Scientist: The target is desulfoferrodoxin, with this sequence: MREQKFFRCNHCGNVITKLVDSSVPVVCCGERMEELKANTTEASVEKHLPVVEQMGNGVFTVKVGGVPHPMTADHHIAFIYVQTAGGGLVAYLADKPEATFCRCAEEPTAVYEYCNLHGLWKTEF

The starting minibinder has this one: SLEARMLAEIRVLMRRYRAADAEEKRVLRPEIKRRQNALYAALVPVIRYMGYNEEEMDPRVRRAARKMVLEHHQEINANFRELRQNPPQ

Predicted starting complex, target first:
């Protein structure tokens, strides 16, 4: 089972994931992109851990933190990514630090969220 | 605490899983996953309490609660990863 990897350029802030991983490093702004390691900071876990809530009828919501995370230009959750055995779903966030997903054909194996200041966070299943 | 007891029981099952043959792994795997999910569900109210009571909580108590949540969540994640990487046969 493939583990999803995310990479960041520390100069421009681009974040990518590879659909096909050739093992060749990606260069952005003249430097190799940094692989983001989930859950590696001692920052406020209560504000960053992805929290999954079942909604019934095959729908679930992922919320960032026990209380809503800030969503300002300088400090926000950029996306939530849901990994399944056969693929992934991404929600790009604008107003709220949460998104709702359909549990269609495949069960999630992990949910990720990316905070532009505090990095990548993950809950596995 | 309740969370610590739940994690201790999961650790026992994980040790058995690592030593198990394929047939026993098939029995243990769903039980471990159920207990993992139950522990995760037990952490959510703690996370919410800390978020809603940040200014009222003693900083030392809040820091200890964060450490507990982070450590338990990290181990839950590691155990799920280990189960995926070591399936029955």
């Amino acid at each position: 089972m493939r583990e999803q990897k995310f990479f960041r350029c520390n100069h421009c802030g681009n974040v990518i994931t590879k659909l096909v991983d050739s093992s060749v490093p990606v260069v952005c702004c003249g430097e190799r992109m940094e692989e983001l390691k989930a859950n590696t900071t001692e920052a406020s876990v209560e504000k960053h851990l992805p929290v999954v809530e079942q909604m019934g009828n095959g729908v679930f919501t992922v919320k960032v933190g026990g209380v809503p995370h800030p969503m300002t230009a300088d400090h926000h959750i950029a996306f939530i990514y849901v990994q399944t055995a056969g693929g992934g779903l991404v929600a790009y966030l604008a107003d709220k630090p949460e998104a709702t997903f359909c549990r269609c054909a495949e069960e999630p194996t992990a949910v990720y969220e990316y905070c532009n200041l505090h990095g990548l966070w993950k809950t596995e299943f | 605490s309740l969370e610590a007891r739940m994690l201790a029981e999961i650790r026992v099952l994980m040790r058995r899983y690592r030593a198990a043959d394929a047939e026993e792994k098939r029995v243990l795997r769903p039980e471990i996953k159920r207990r993992q999910n139950a522990l995760y569900a037990a952490l959510v109210p703690v996370i919410r309490y800390m978020g809603y009571n940040e200014e009222e909580m003693d900083p030392r108590v809040r820091r200890a609660a964060r450490k507990m949540v982070l450590e338990h969540h990290q181990e839950i994640n590691a155990n799920f990863r280990e189960l995926r990487q070591n399936p029955p046969q």

All the structures and binding outcomes we discuss are computed predictions, and none comes from a measurement. What does the binder substitution Q74N do?

Colleague: It is predicted to be beneficial, and this variant becomes the incumbent, the design to beat. Q74, in the binder's third helix, hydrogen-bonds to the backbone of target N39. Asparagine keeps that bond and also bonds to the N39 side chain, so the shorter amide seems a better fit for this loop. Binder L70 now reaches target N39 and binder N77 meets target T123, although binder Y40 loses its bond to the backbone of target P50.

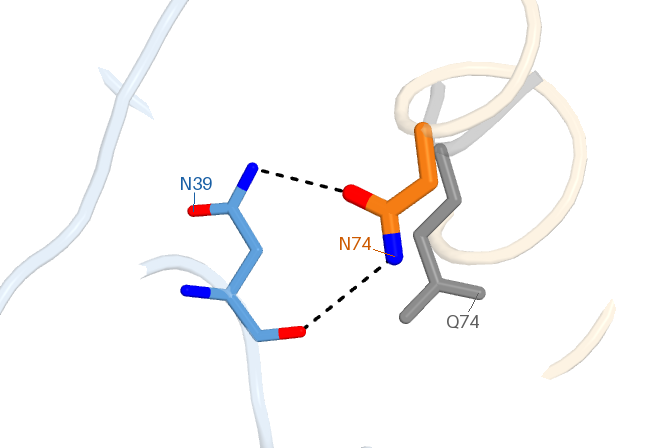
Q74N beside target N39, with the old side chain in gray, the new one in orange and target residues in blue. The close-ups each come from a single predicted structure, whose polar contacts are dashed; only those that persist from model to model count as bonds in the text.

Scientist: With N74 in place, what about R84A?

Colleague: It is predicted to be highly damaging. Near the end of helix 3, binder R84 forms a salt bridge with target E124, hydrogen-bonds to the backbone of target F125 and rests against target M1 and T109. Alanine has neither that charge nor that reach, but the variant cannot be placed reliably on the target, so which difference matters is unclear.

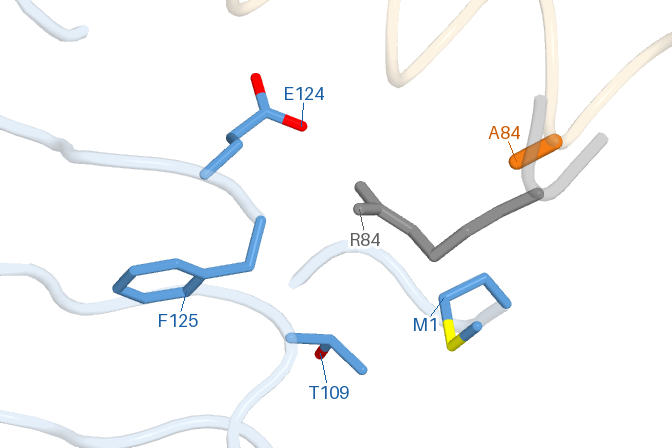
R84A with target M1, T109, E124 and F125.

Scientist: How does N77R fare?

Colleague: The calculation strongly disfavors it. Binder N77, in helix 3, hydrogen-bonds to the target backbone at K122 and E124 while lying against T123. A small amide suits such a close approach to a strand, and arginine is probably too long. That is an inference, since no dependable bound structure emerges.

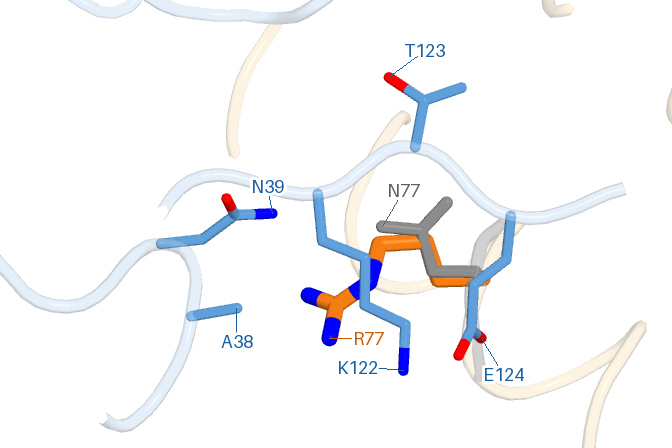
N77R with target N39, K122, T123 and E124.

Scientist: And I47H together with R81G?

Colleague: That variant underperforms badly in silico. Binder I47, in helix 2, lies against target E46, and binder R81, in helix 3, forms a salt bridge with target E124 despite the nearby positive charge of target K122. Histidine is more polar than isoleucine, while glycine removes the charge and tends to loosen helices. The binding arrangement becomes uncertain, and either substitution could be responsible.

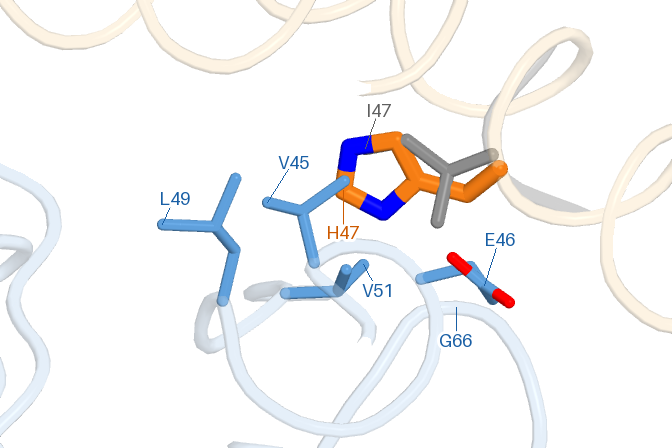
I47H with target E46, L49, V51 and G66.

Scientist: What happens with R84M?

Colleague: It is predicted to be severely deleterious. Methionine keeps much of arginine's length, but cannot pair with the charge of target E124 or donate a hydrogen bond to the backbone of target F125. As with alanine, there is no trustworthy complex to inspect. Length alone appears insufficient here.

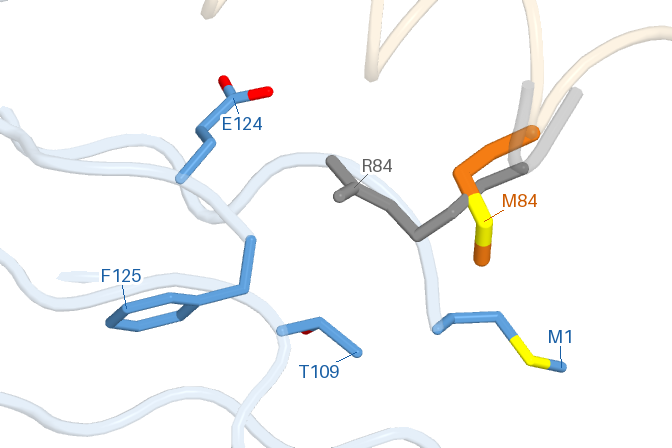
R84M with target M1, T109, E124 and F125.

Scientist: What about R48F with L70A?

Colleague: The pair is disfavored by the calculation. In binder helix 2, F48 keeps the contact with target G66 and adds target V51, but gives up arginine's salt bridge to target E53. In helix 3, L70 touches target N39, E42 and V45, whereas alanine reaches only V45. Binder N74 also loses its bond to the side chain of target N39. Lost charge pairing and thinner packing are both plausible causes, and this variant cannot separate them.

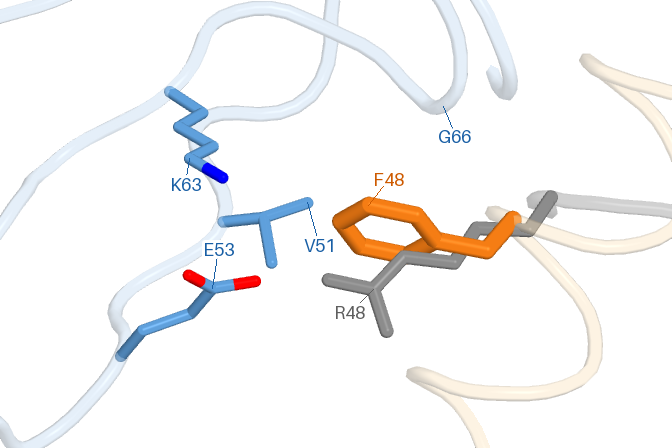
R48F with target V51, E53, K63 and G66.

Scientist: How does G51Y compare with the incumbent?

Colleague: It is predicted to destabilize the complex greatly. Binder G51, in helix 2, only grazes target E46 and V67. There may be no room for an aromatic ring where the glycine sits, though without a reliable placement for the variant, crowding remains a guess.

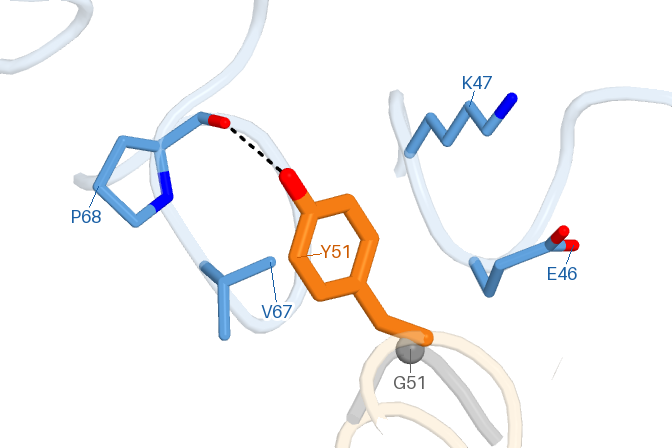
G51Y with target E46, K47, V67 and P68.

Scientist: And F80E?

Colleague: It underperforms in silico. Binder F80, in helix 3, lies against target E124 and F125, and glutamate touches the same residues. The likely difference is chemical: a ring suits the aromatic F125, while a carboxylate gives poorer nonpolar cover and brings negative charge near E124.

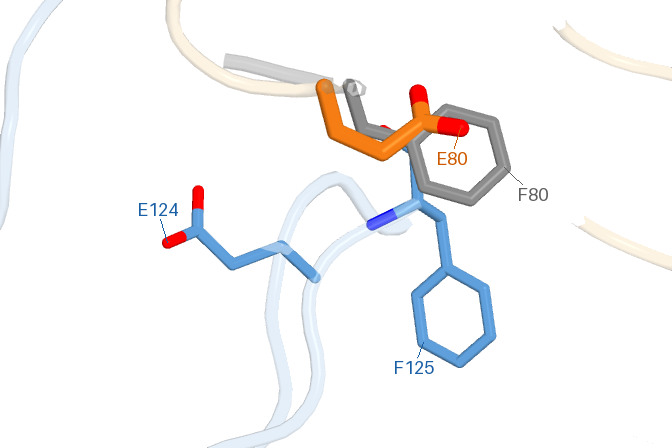
F80E with target E124 and F125.

Scientist: What does N77R do when combined with Q85Y?

Colleague: The combination is predicted to be very damaging. Binder Q85, late in helix 3, has no consistent partner on the target, and the variant yields no credible bound arrangement. N77R already does this alone, so losing asparagine's fit against the backbone of target K122 and E124 could account for it. Tyrosine offers no evident rescue.

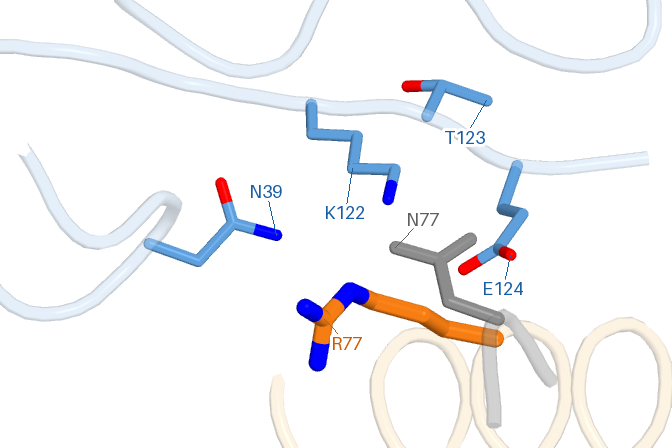
N77R with target N39, K122, T123 and E124.

Scientist: What about M50I with K67R?

Colleague: This variant outperforms the incumbent in silico, so both substitutions carry forward alongside N74. In binder helix 2, isoleucine leans on target E46 as methionine does. In helix 3, arginine keeps lysine's contact with target E42 and adds a salt bridge. Elsewhere, binder Y40 moves its hydrogen bond from the backbone of target V52 to that of E124, binder R48 trades its bridge with target E53 for a bond to the backbone of target G66, and binder V44 leaves target V51. The new bridge may help, but neither substitution can be credited alone.

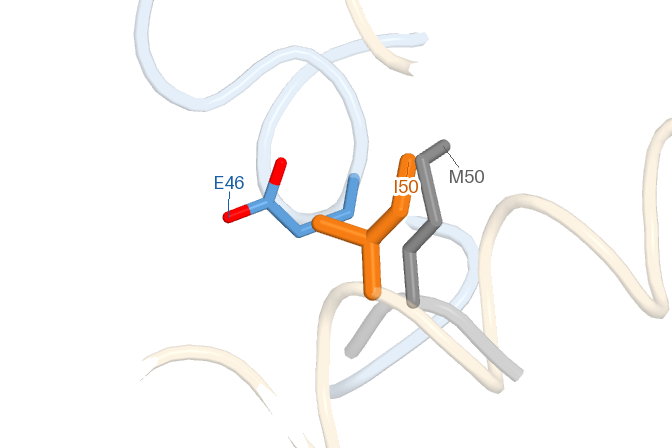
M50I with target E46.

Scientist: How does I47M fare on that background?

Colleague: It is predicted to be highly advantageous and joins the incumbent. Binder I47 touches target E46 and G66, and methionine keeps both while extending to target L49. Binder V44 regains target V51, although binder R48 loses its bond to target G66. The flexible, unbranched side chain probably settles into this patch better than isoleucine can.

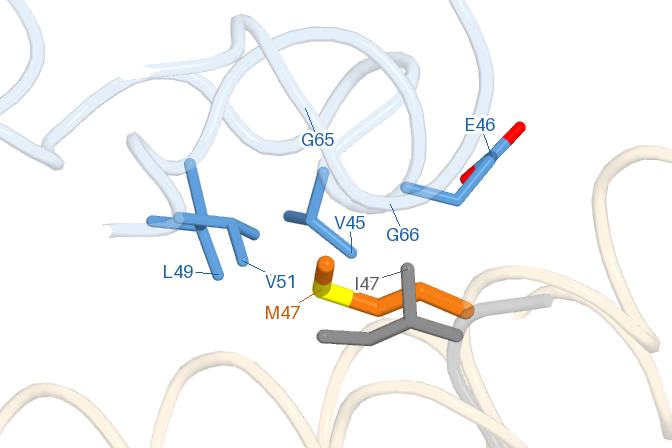
I47M with target E46, L49, V51 and G66.

Scientist: And R66Y with R81K?

Colleague: The calculation heavily disfavors them. Binder R66, in helix 3, touches target V45 and forms a salt bridge with target E46. Tyrosine spreads over target S44, V45 and E46, but offers E46 only an uncharged hydrogen bond. Binder K81 pairs with target E3 instead of E124, and binder M47 slips off target L49. Losing either original salt bridge might explain the drop.

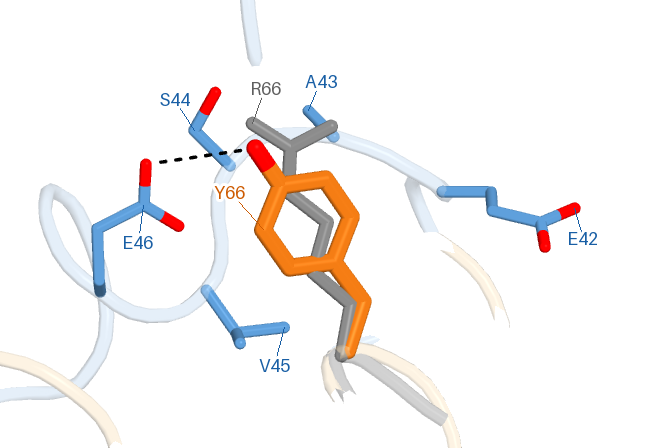
R66Y with target S44, V45 and E46.

Scientist: What happens with R66M plus F80I?

Colleague: They are predicted to destabilize the complex substantially. Binder M66 touches target A43 and V45 but cannot form the bridge to E46, and binder E54 loses its bridge to target K47. Binder I80 still meets target E124 and F125, though without a ring. Both variants at position 66 suggest that arginine's charge is useful, but each carries another substitution that could share the blame.

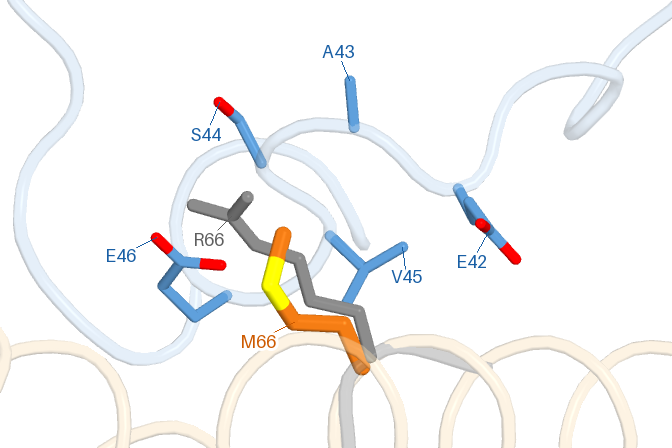
R66M with target A43, V45 and E46.

Scientist: What about R84F?

Colleague: It is predicted to be neutral, and the incumbent keeps arginine. Binder R84 here bridges to target E124 and bonds to the backbone of target T109 and F125, while phenylalanine makes no lasting contact. The contacts do not explain why this is tolerated when alanine and methionine are not. Those variants come from an earlier incumbent, so background may matter, but the arginine cannot be called indispensable.

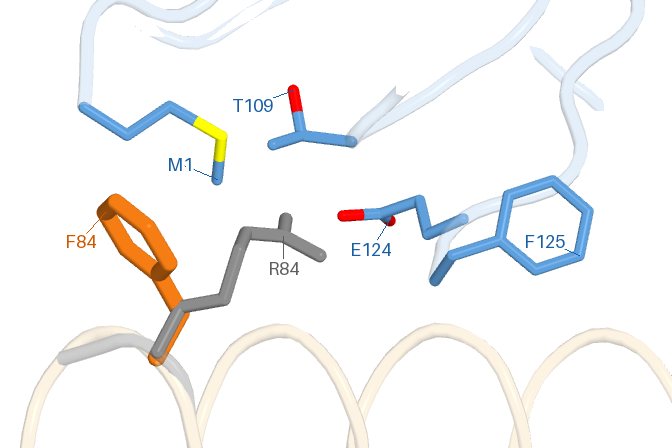
R84F with target M1, T109, E124 and F125.

Scientist: How do N37W and H73Y do together?

Colleague: They are predicted to be tolerated, with no clear gain, and neither is kept. Binder N37, in helix 2, just brushes target F125, whereas tryptophan covers target V52 and F125. In helix 3, Y73 retains histidine's contacts with target L49 and T123, but exchanges its hydrogen bonds to target T123 and the K122 backbone for bonding to the backbone of target P50. Gains and losses may cancel.

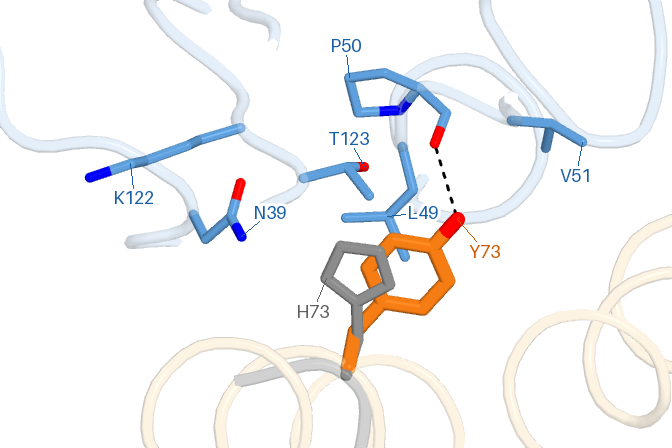
H73Y with target L49, P50, K122 and T123.

Scientist: And N37R with H73N?

Colleague: That pair is predicted to be deleterious. Binder R37 finds no stable partner. Binder N73 keeps target L49 and the bond to the K122 backbone, but loses target T123 entirely, and binder Y40 lets go of target E124 and F125. A ring at position 73 may be useful for reaching T123, although its effect is not isolated.

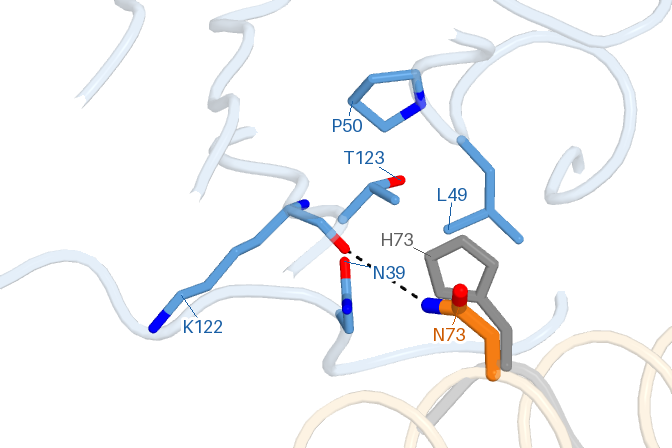
H73N with target L49, K122 and T123.

Scientist: What does L70I do?

Colleague: It performs on a par with the incumbent in silico, so leucine stays. Binder L70 now touches only target V45. Isoleucine adds target L49, and binder R66 gains a hydrogen bond to target S44, yet these additions bring no evident predicted benefit.

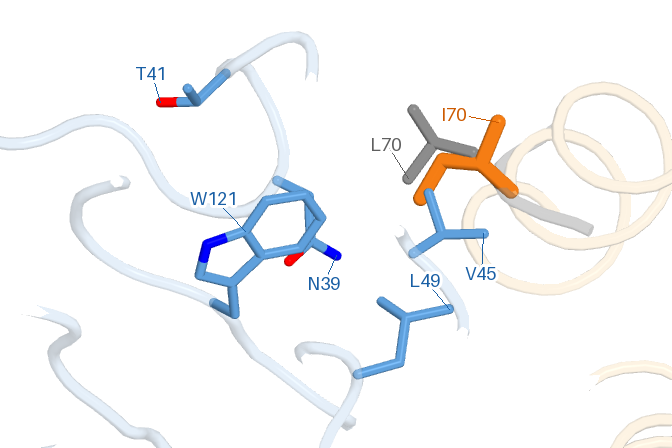
L70I with target V45 and L49.

Scientist: And L70M?

Colleague: It is predicted to be neutral and is not adopted. Methionine extends beyond target V45 to N39, L49 and W121, and binder R48 regains its bridge to target E53. However, binder M47 shifts from target L49 to V51 and G65, and binder H73 and N74 lose hydrogen bonds to target K122 and N39, respectively. The wider reach may be offset by disturbing its neighbors.

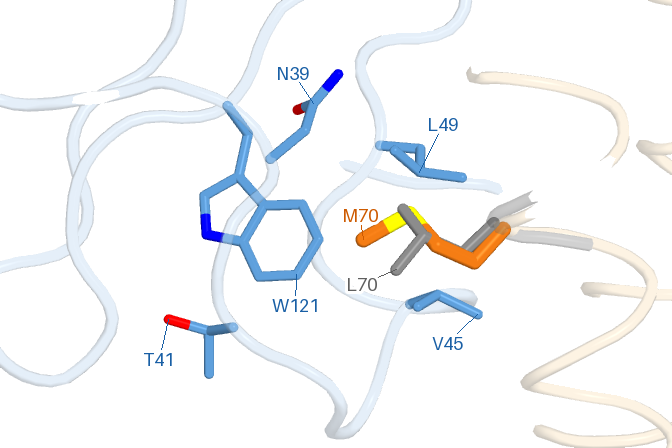
L70M with target N39, V45, L49 and W121.

Scientist: Which design comes out best overall?

Colleague: The one carrying I47M, M50I, K67R and Q74N, which far outperforms the start in silico and has a confidently predicted interface. Its sequence is: SLEARMLAEIRVLMRRYRAADAEEKRVLRPEIKRRQNALYAALVPVMRYIGYNEEEMDPRVRRAARRMVLEHHNEINANFRELRQNPPQ

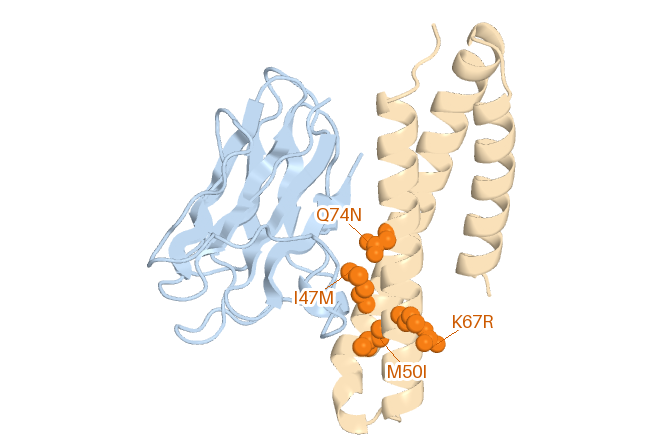
The whole final complex, with the target in pale blue, the binder in pale orange and side chains that differ from the start as orange spheres.

Scientist: So what does this target want from a binder?

Colleague: The predictions favor two helices combining nonpolar packing with well-placed polar groups. In binder helix 2, they prefer flexible methionine at 47 against target E46, L49 and G66, flanked by binder V44 on target V51 and binder I50 on target E46. In helix 3, they favor short amides at 74, for target N39, and at 77, for the backbone of target K122 and E124. Rings appear to suit binder 73, over target L49 and T123, and binder 80, beside target F125. Position 70 accepts leucine, isoleucine or methionine.

The favored design also pairs binder R66 with target E46 and binder R81 with target E124, though the evidence for both comes from double substitutions. Binder R67 is retained, but its bridge to target E42 is not among the final contacts. At binder 84, arginine is the best-supported choice, with phenylalanine tolerated in the final background.

The predictions argue against binder tyrosine at 51, arginine at 77, glutamate at 80, and alanine or methionine at 84. They appear to reward a side chain's fit and chemistry more than the number of target residues it touches.